The starting design is a 92-residue helical minibinder aimed at a DUF3224 domain-containing protein from Actinomycetes. Its third helix lies across the target's strands and neighbouring loops and supplies most of the interface. All structures and binding changes described here come from a model evaluating predicted complexes, not from measurements.

Target sequence: MTTHATGTFAFANWDESTVGEAGDGLKLARATVTNSFSGTLEAERTTCEYAITYFTDKTGVCAGYELVTGTLGGRTGSFVFVQHGAFGEDGKIHCSLEVVPGSGTGELAGLTGKGGFVAMTGQSTTPYSFEYDLG

Starting design: SEEKREAMRRLKEILKELRKIKEIVERGETEGLSPEEAREIMRRLRRYIGELYHLYKIHGSLGIFYAINAAYYLYYRAKALLKKAKKEKGKQ

Structure prediction before any mutation:
Amino acid sequence: MTTHATGTFAFANWDESTVGEAGDGLKLARATVTNSFSGTLEAERTTCEYAITYFTDKTGVCAGYELVTGTLGGRTGSFVFVQHGAFGEDGKIHCSLEVVPGSGTGELAGLTGKGGFVAMTGQSTTPYSFEYDLG
Amino acid sequence: SEEKREAMRRLKEILKELRKIKEIVERGETEGLSPEEAREIMRRLRRYIGELYHLYKIHGSLGIFYAINAAYYLYYRAKALLKKAKKEKGKQ
């Protein structure tokens, strides 16, 4: 049985650096960010790292891992999200979220789940949703 | 390009200032913040948001995108502190 999780998150401390450039706009970058989650998932100052491929200044994809410590549906522990995102000229970032199987600890041991978010410019917080299962 | 490099340098400067503002806002959430301090932070953030949108129009990078949204988050937190400070002043 899966349970639906919803809420919002906010970012802080974005730090991005160029890893390499190939000309013609193709660029590999790395970024870190800390996030705070509210709602079904409650967590402060997560640790999130992205690898970013820019196809142009305005388009690209990213993949990342986010270590989350907090509570999910009243259960306390840690886990890791793996994320895959894409961004384009519409000013949106579409990102999937999936719990890395085996990463759950404490009351979240055995956690699985998947979902995502769509971030848009000008939002102070970003809504998220995912379905999860504890076995 | 030179224009792109200048934009990324400016983004880094703005991100550094946002971190300083974040520290002030966090202190204000614990210890309080005067109405004057809260208004000044909100003015600074509005200017940074405008500048970031200009850079985003030109370059569209994820870093600029996140900086815009982070600045909005700080703005609304400062606005809440201003509202709290006005309420406490009105009780005297």
């Amino acid at each position: 049985m899966t349970t639906h999780a919803t809420g919002t998150f906010a970012f802080a401390n974005w730090d991005e650096s160029t890893v390499g450039e190939a000309g013609d706009g193709l660029k590999l970058a790395r970024a870190t960010v800390t996030n705070s989650f509210s709602g079904t998932l409650e967590a402060e100052r997560t640790t999130c790292e992205y690898a970013i491929t820019y196809f142009t200044d305005k388009t690209g994809v990213c993949a990342g891992y986010e270590l989350v410590t907090g509570t999910l549906g009243g259960r306390t522990g840690s886990f890791v999200f793996v994320q895959h995102g894409a961004f384009g000229e519409d000013g949106k970032i579409h990102c999937s979220l999936e719990v890395v199987p085996g990463s759950g600890t404490g009351e979240l041991a055995g956690l699985t789940g998947k979902g995502g978010f769509v971030a848009m410019t000008g939002q102070s917080t970003t809504p998220y949703s995912f379905e999860y299962d504890l076995g | 390009s030179e224009e792109k490099r200048e934009a990324m340098r400016r983004l880094k400067e703005i991100l550094k200032e946002l971190r300083k503002i974040k520290e002030i806002v966090e202190r204000g959430e614990t210890e309080g913040l005067s109405p004057e301090e809260a208004r000044e932070i909100m003015r600074r953030l509005r200017r940074y948001i405008g500048e970031l949108y200009h850079l985003y129009k030109i370059h569209g990078s994820l870093g600029i995108f996140y900086a815009i949204n982070a600045a909005y988050y700080l703005y609304y937190r400062a606005k809440a502190l201003l509202k709290k400070a006005k309420k406490e002043k009105g009780k005297q």

At the start of helix 3, binder L62 nestles among target W14, I52, Y54, F87 and I93. Binder F65 and Y66 extend this nonpolar contact, while N69 hydrogen-bonds to the backbone of the target's loop at M120, G122 and Q123. On helix 1, K4 forms a salt bridge with target D57. Each design below mutates the binder and is compared with the parent sequence, meaning the best one so far.

## Design 1: G63S/Y73N

G63S/Y73N is predicted to bind much more tightly. Both positions lie on helix 3. Where G63 hydrogen-bonds to target E16 through its backbone, serine offers that carboxylate a hydroxyl. Y73 rests against target A10, S124 and T125, whereas the shorter asparagine concentrates on S124 and hydrogen-bonds to its backbone. Either new bond could contribute, and both mutations enter the parent sequence.

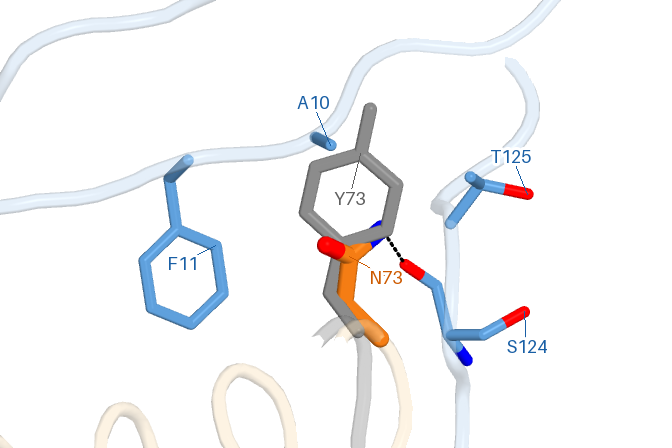
Y73N, with the old side chain in gray, the new one in orange, and target A10, F11, S124 and T125 in blue. Dashes in these pictures mark polar contacts in a single prediction; the discussion ignores those that don't recur across predictions.

## Design 2: Y53H/Y72Q

With Y53H/Y72Q, predicted affinity is about the same. On helix 2, Y53 touches target T121 and hydrogen-bonds to the G122 backbone, but histidine makes no lasting contact. On helix 3, glutamine replaces the Y72 ring and lies along target G122, Q123 and S124. Neither tyrosine appears essential, though a loss and a gain might cancel. The parent sequence stays.

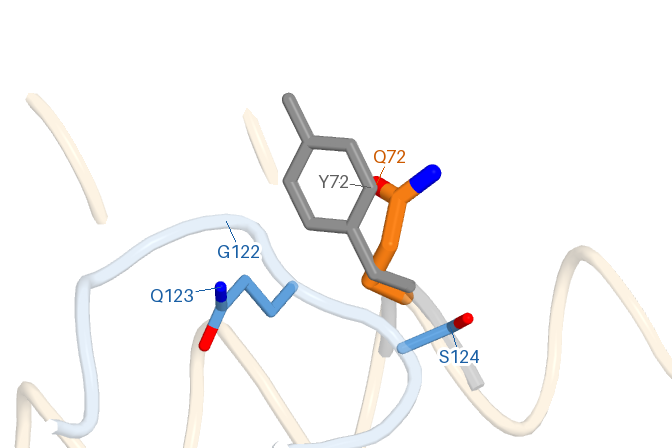
Y72Q beside target G122, Q123 and S124.

## Design 3: Y53V/Y66K

Computed binding goes down sharply for Y53V/Y66K, and the pair is dropped. The binder cannot be placed reliably, so only the old contacts offer clues. Valine cannot make Y53's hydrogen bond, and lysine brings a charge to where Y66, on helix 3, meets target F11, W14 and I93. Burying that charge is plausibly costly, although the two effects are not separated.

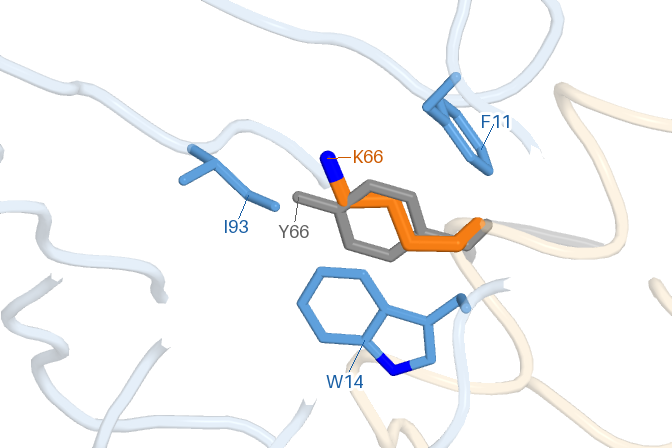
Y66K with target F11, W14 and I93.

## Design 4: A70E

A70E increases predicted affinity. The small alanine on helix 3 only grazes target F11, while glutamate reaches A12 and hydrogen-bonds to the N13 backbone. A carboxylate is a good acceptor for exposed backbone NH groups, which probably explains the gain. E70 joins the parent sequence.

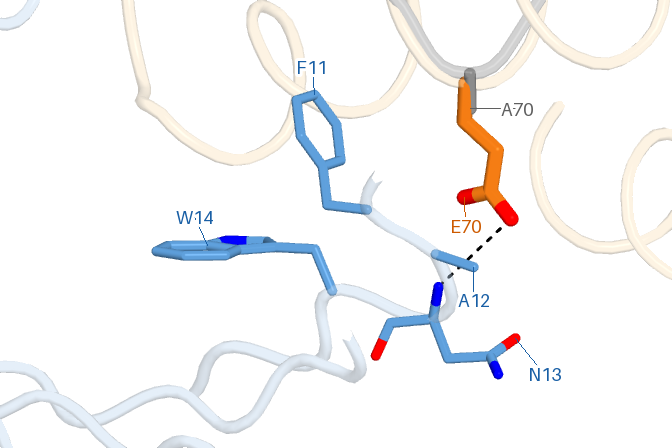
A70E alongside target F11, A12, N13 and W14.

## Design 5: L62I

L62I is predicted to bind far more weakly. Isoleucine keeps leucine's contacts with target W14, F87 and I93 but loses I52 and Y54, including the hydrogen bond from the binder's backbone to Y54. The backbone of binder S63 also lets go of target E16. The two side chains are isomers, but isoleucine branches closer to the main chain, so this pocket seems to select for shape as well as hydrophobicity. L62 is retained.

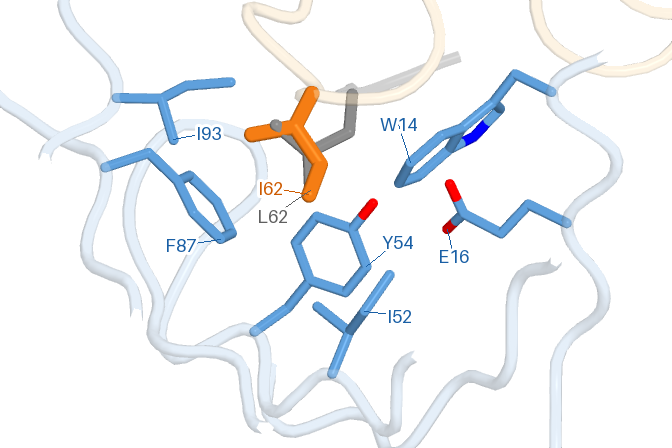
L62I among target W14, E16, I52, Y54, F87 and I93.

## Design 6: G60K/L62V

For G60K/L62V, predicted affinity decreases steeply, and no dependable binding arrangement emerges. Valine branches early like isoleucine and is shorter still, so it probably underfills the leucine pocket. G60, in the loop before helix 3, lightly brushes target D57 and K58, and lysine could also restrict that turn. Neither mutation is kept.

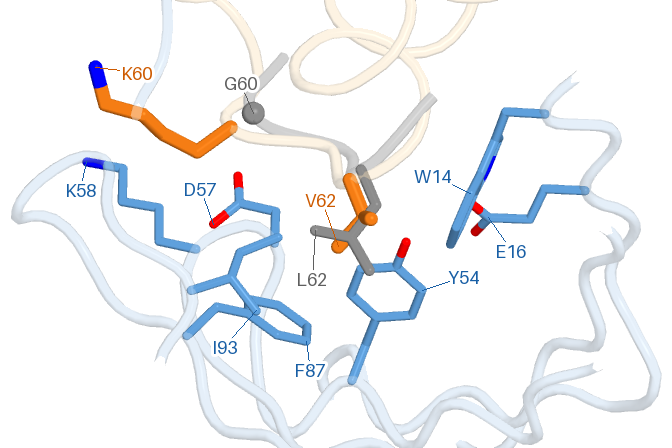
L62V and G60K with target W14, E16, Y54, D57, K58, F87 and I93.

## Design 7: K22R/Y66H

Computed binding goes up with K22R/Y66H. On helix 1, K22 skims target A12 and N13, and arginine settles against A12. Histidine at 66 keeps a ring against target F11 and W14 while giving up I93. Nearby, binder E70 gains contact with F11 and a hydrogen bond to the W14 backbone, perhaps because the smaller ring lets it approach. Credit cannot be divided, and both mutations carry forward.

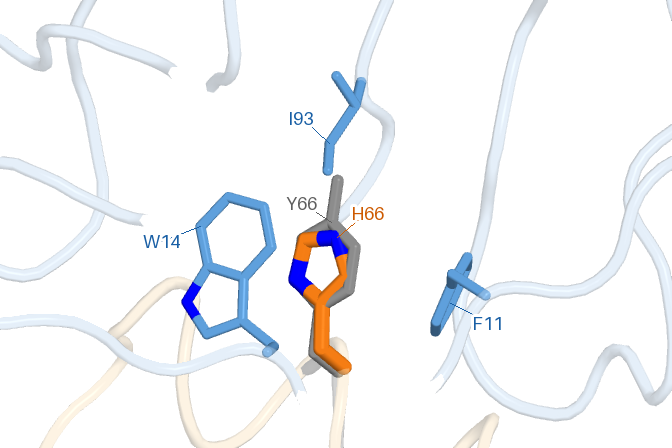
Y66H next to target F11, W14 and I93.

## Design 8: S63I/F65L

S63I/F65L brings a large decrease in predicted affinity. Isoleucine touches target W14 and E16 but loses serine's hydrogen bonding to E16. Leucine at 65 retains target I93 and T121 and picks up G91, yet no longer reaches A119 and M120 as phenylalanine does. Losing a polar partner, a broad aromatic face or both could explain the result. The parent sequence is unchanged.

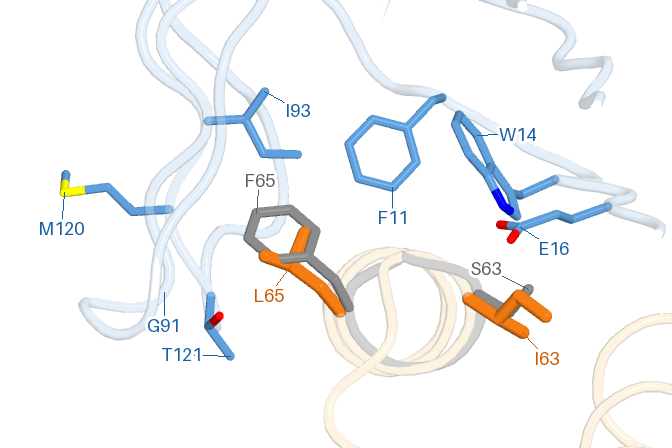
F65L and S63I with target F11, W14, E16, G91, I93, M120 and T121.

## Design 9: F65Y/E70R

The F65Y/E70R design is predicted to bind much more weakly and is set aside. Its placement is uncertain, but the parent's contacts suggest two problems. Tyrosine adds a hydroxyl where F65 fits against target I93, A119, M120 and T121. Arginine, a hydrogen-bond donor, cannot replace E70 as an acceptor for the backbone of target N13 and W14.

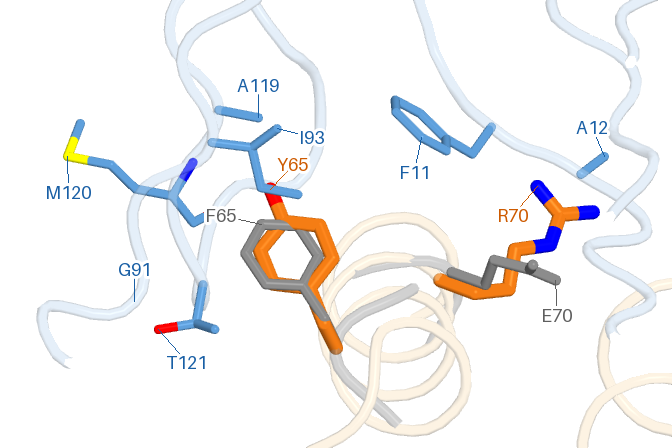
F65Y and E70R with target F11, A12, G91, I93, A119, M120 and T121.

## Design 10: Y56N/S63H

With Y56N/S63H, computed binding falls a long way, and the model finds no convincing complex. Y56, on helix 2, has only glancing contact with target K58, G91 and T121 in the parent, whereas S63 hydrogen-bonds to target E16. A bulky histidine may crowd that site, though the loss of Y56 could matter too. Both mutations are discarded.

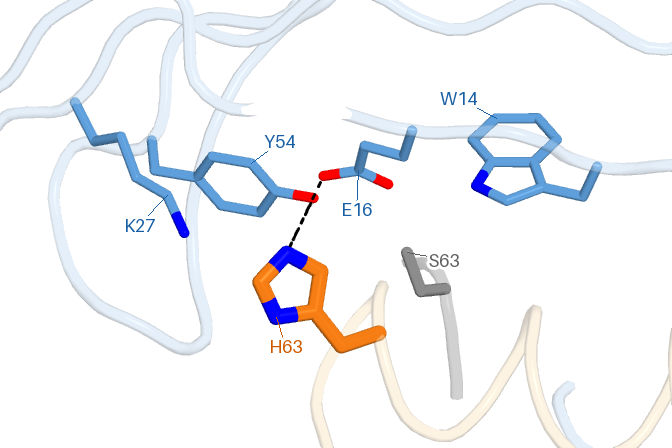
S63H near target W14, E16, K27 and Y54.

## Design 11: L15R/Y76D

L15R/Y76D is predicted to bind more tightly. L15, on helix 1, has no stable contact, but the longer arginine lies against target W14 and hydrogen-bonds to its backbone. On helix 3, aspartate replaces Y76's faint touch on target S124 with closer contact and a hydrogen bond. Either polar addition at the rim may help, and the parent sequence takes both.

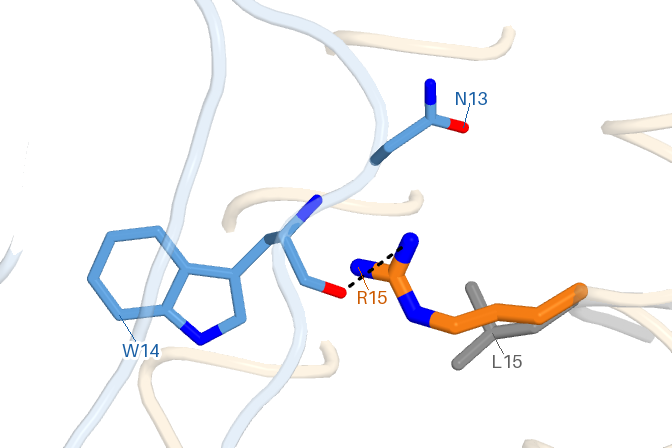
L15R beside target N13 and W14.

## Design 12: R15Q/H66Y

R15Q/H66Y leaves predicted affinity essentially unchanged. Glutamine makes less contact with target W14 than arginine but preserves the hydrogen bond to its backbone. Tyrosine at 66 regains target I93, and binder S63 adds a hydrogen bond to W14. Either ring therefore seems acceptable at 66, a reason not to credit design 7 to histidine alone. The parent sequence keeps R15 and H66.

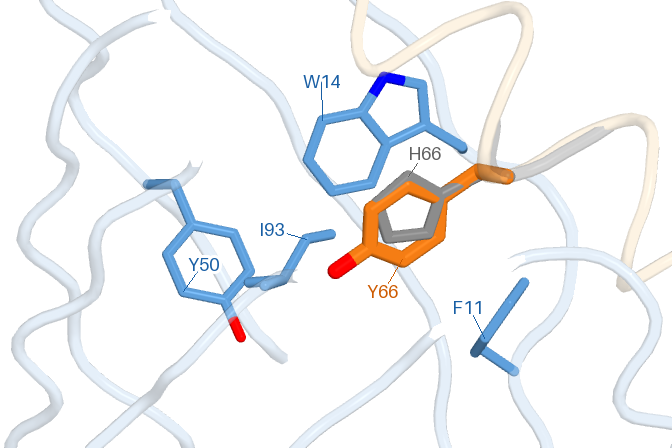
H66Y with target F11, W14, Y50 and I93.

## Design 13: K57T/L62K

Predicted affinity decreases greatly with K57T/L62K, which yields no trustworthy bound structure and is not kept. K57, on helix 2, scarcely reaches target K58, while L62 fills the hydrophobic pocket. A charge in that pocket is the likelier cause, although this pair alone cannot show it.

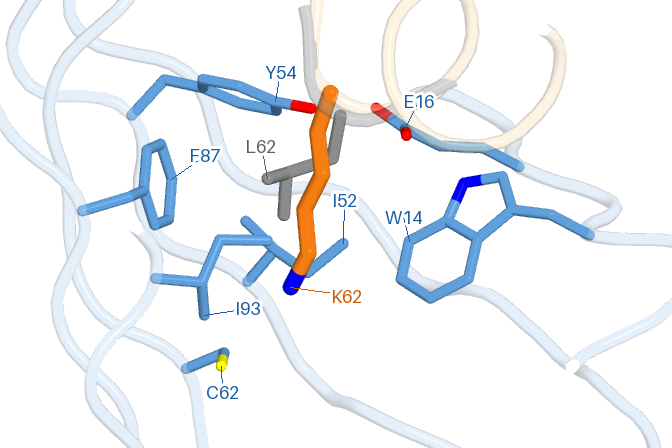
L62K laid onto the parent's pose, with target W14, E16, I52, Y54, C62, F87 and I93.

## Design 14: L62K

L62K alone is also predicted to bind far more weakly, again without a reliable placement. The loss therefore does not require K57T. Lysine would presumably have to shed water to sit among target W14, I52, Y54, F87 and I93, none of which can balance its charge. Leucine stays.

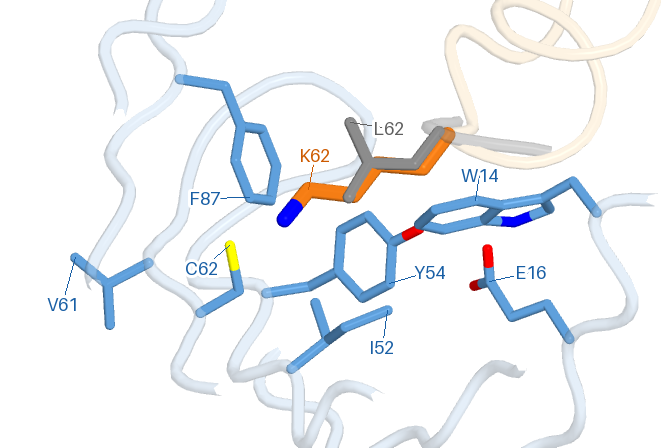
L62K overlaid on the parent's pose, with target W14, E16, I52, Y54, V61, C62 and F87.

## Design 15: R15Q/Y72A

Computed binding holds steady for R15Q/Y72A. Glutamine again preserves the hydrogen bond to the target's W14 backbone, and binder S63 again gains one to W14. Alanine only skims the loop where Y72 meets target G122, and binder I68 loses touch with target T121. As in design 2, the ring at 72 looks dispensable, but the parent sequence stands.

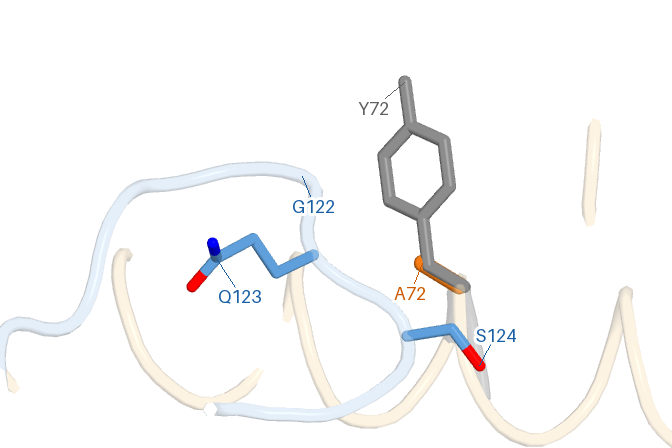
Y72A beside target G122, Q123 and S124.

## Design 16: R22A

R22A makes little difference to predicted affinity and is not adopted. Alanine gives up arginine's contact with target A12, while binder Y72 picks up target S124. The arginine seems to contribute little here, so the contacts leave the source of design 7's gain unresolved.

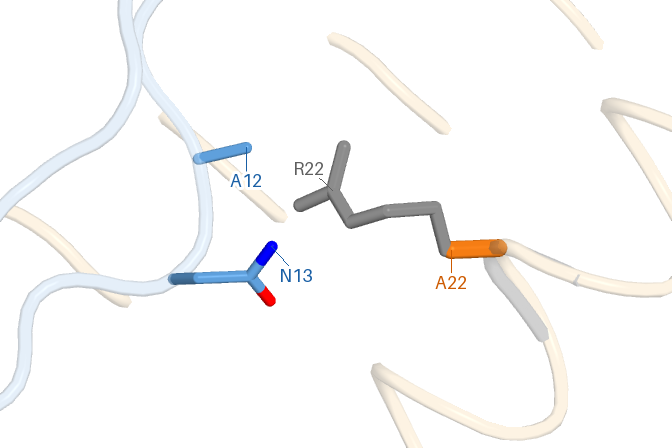
R22A near target A12 and N13.

## What this target wants

The best sequence overall is design 11, which carries L15R/K22R/G63S/Y66H/A70E/Y73N/Y76D. It has a confidently modelled interface and is predicted to bind much more tightly than the start.

Final design: SEEKREAMRRLKEIRKELRKIREIVERGETEGLSPEEAREIMRRLRRYIGELYHLYKIHGSLSIFHAINEAYNLYDRAKALLKKAKKEKGKQ

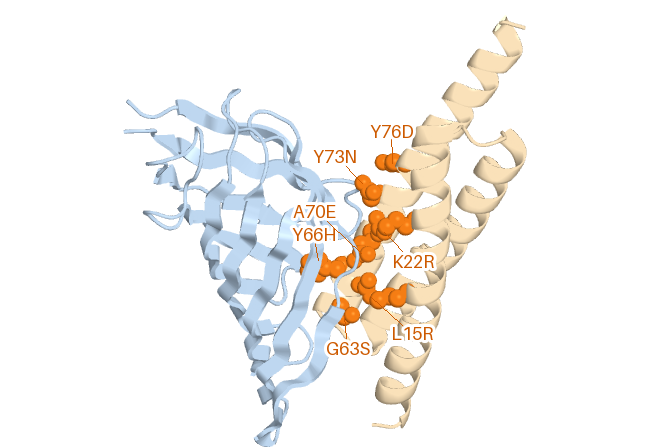
The whole final complex, with the target in pale blue, the binder in pale orange and side chains that differ from the start as orange spheres.

The predictions favor a closely fitted nonpolar centre on binder helix 3. Leucine at 62 has the clearest support, since isoleucine and lysine each sharply lower computed binding on their own. Paired mutations suggest keeping phenylalanine at 65, a small hydrogen-bonding serine at 63 facing target E16, and histidine or tyrosine at 66 against target F11 and W14.

Around that centre, the predictions favor polar side chains that reach the target's backbone. Glutamate at 70, bonding to target N13 and W14, is the one gain traced to a single mutation. Binder N73 and D76 at target S124, and arginine or glutamine at 15, fit the pattern of added hydrogen bonds. Binder N69 and the K4 salt bridge persist in the final design but are never varied, while positions 22 and 72 appear tolerant.

The predictions argue most firmly against charge or early branching at 62. With less certainty, they also disfavor bulk at 63, leucine or tyrosine at 65, and positive charge at 66 or 70.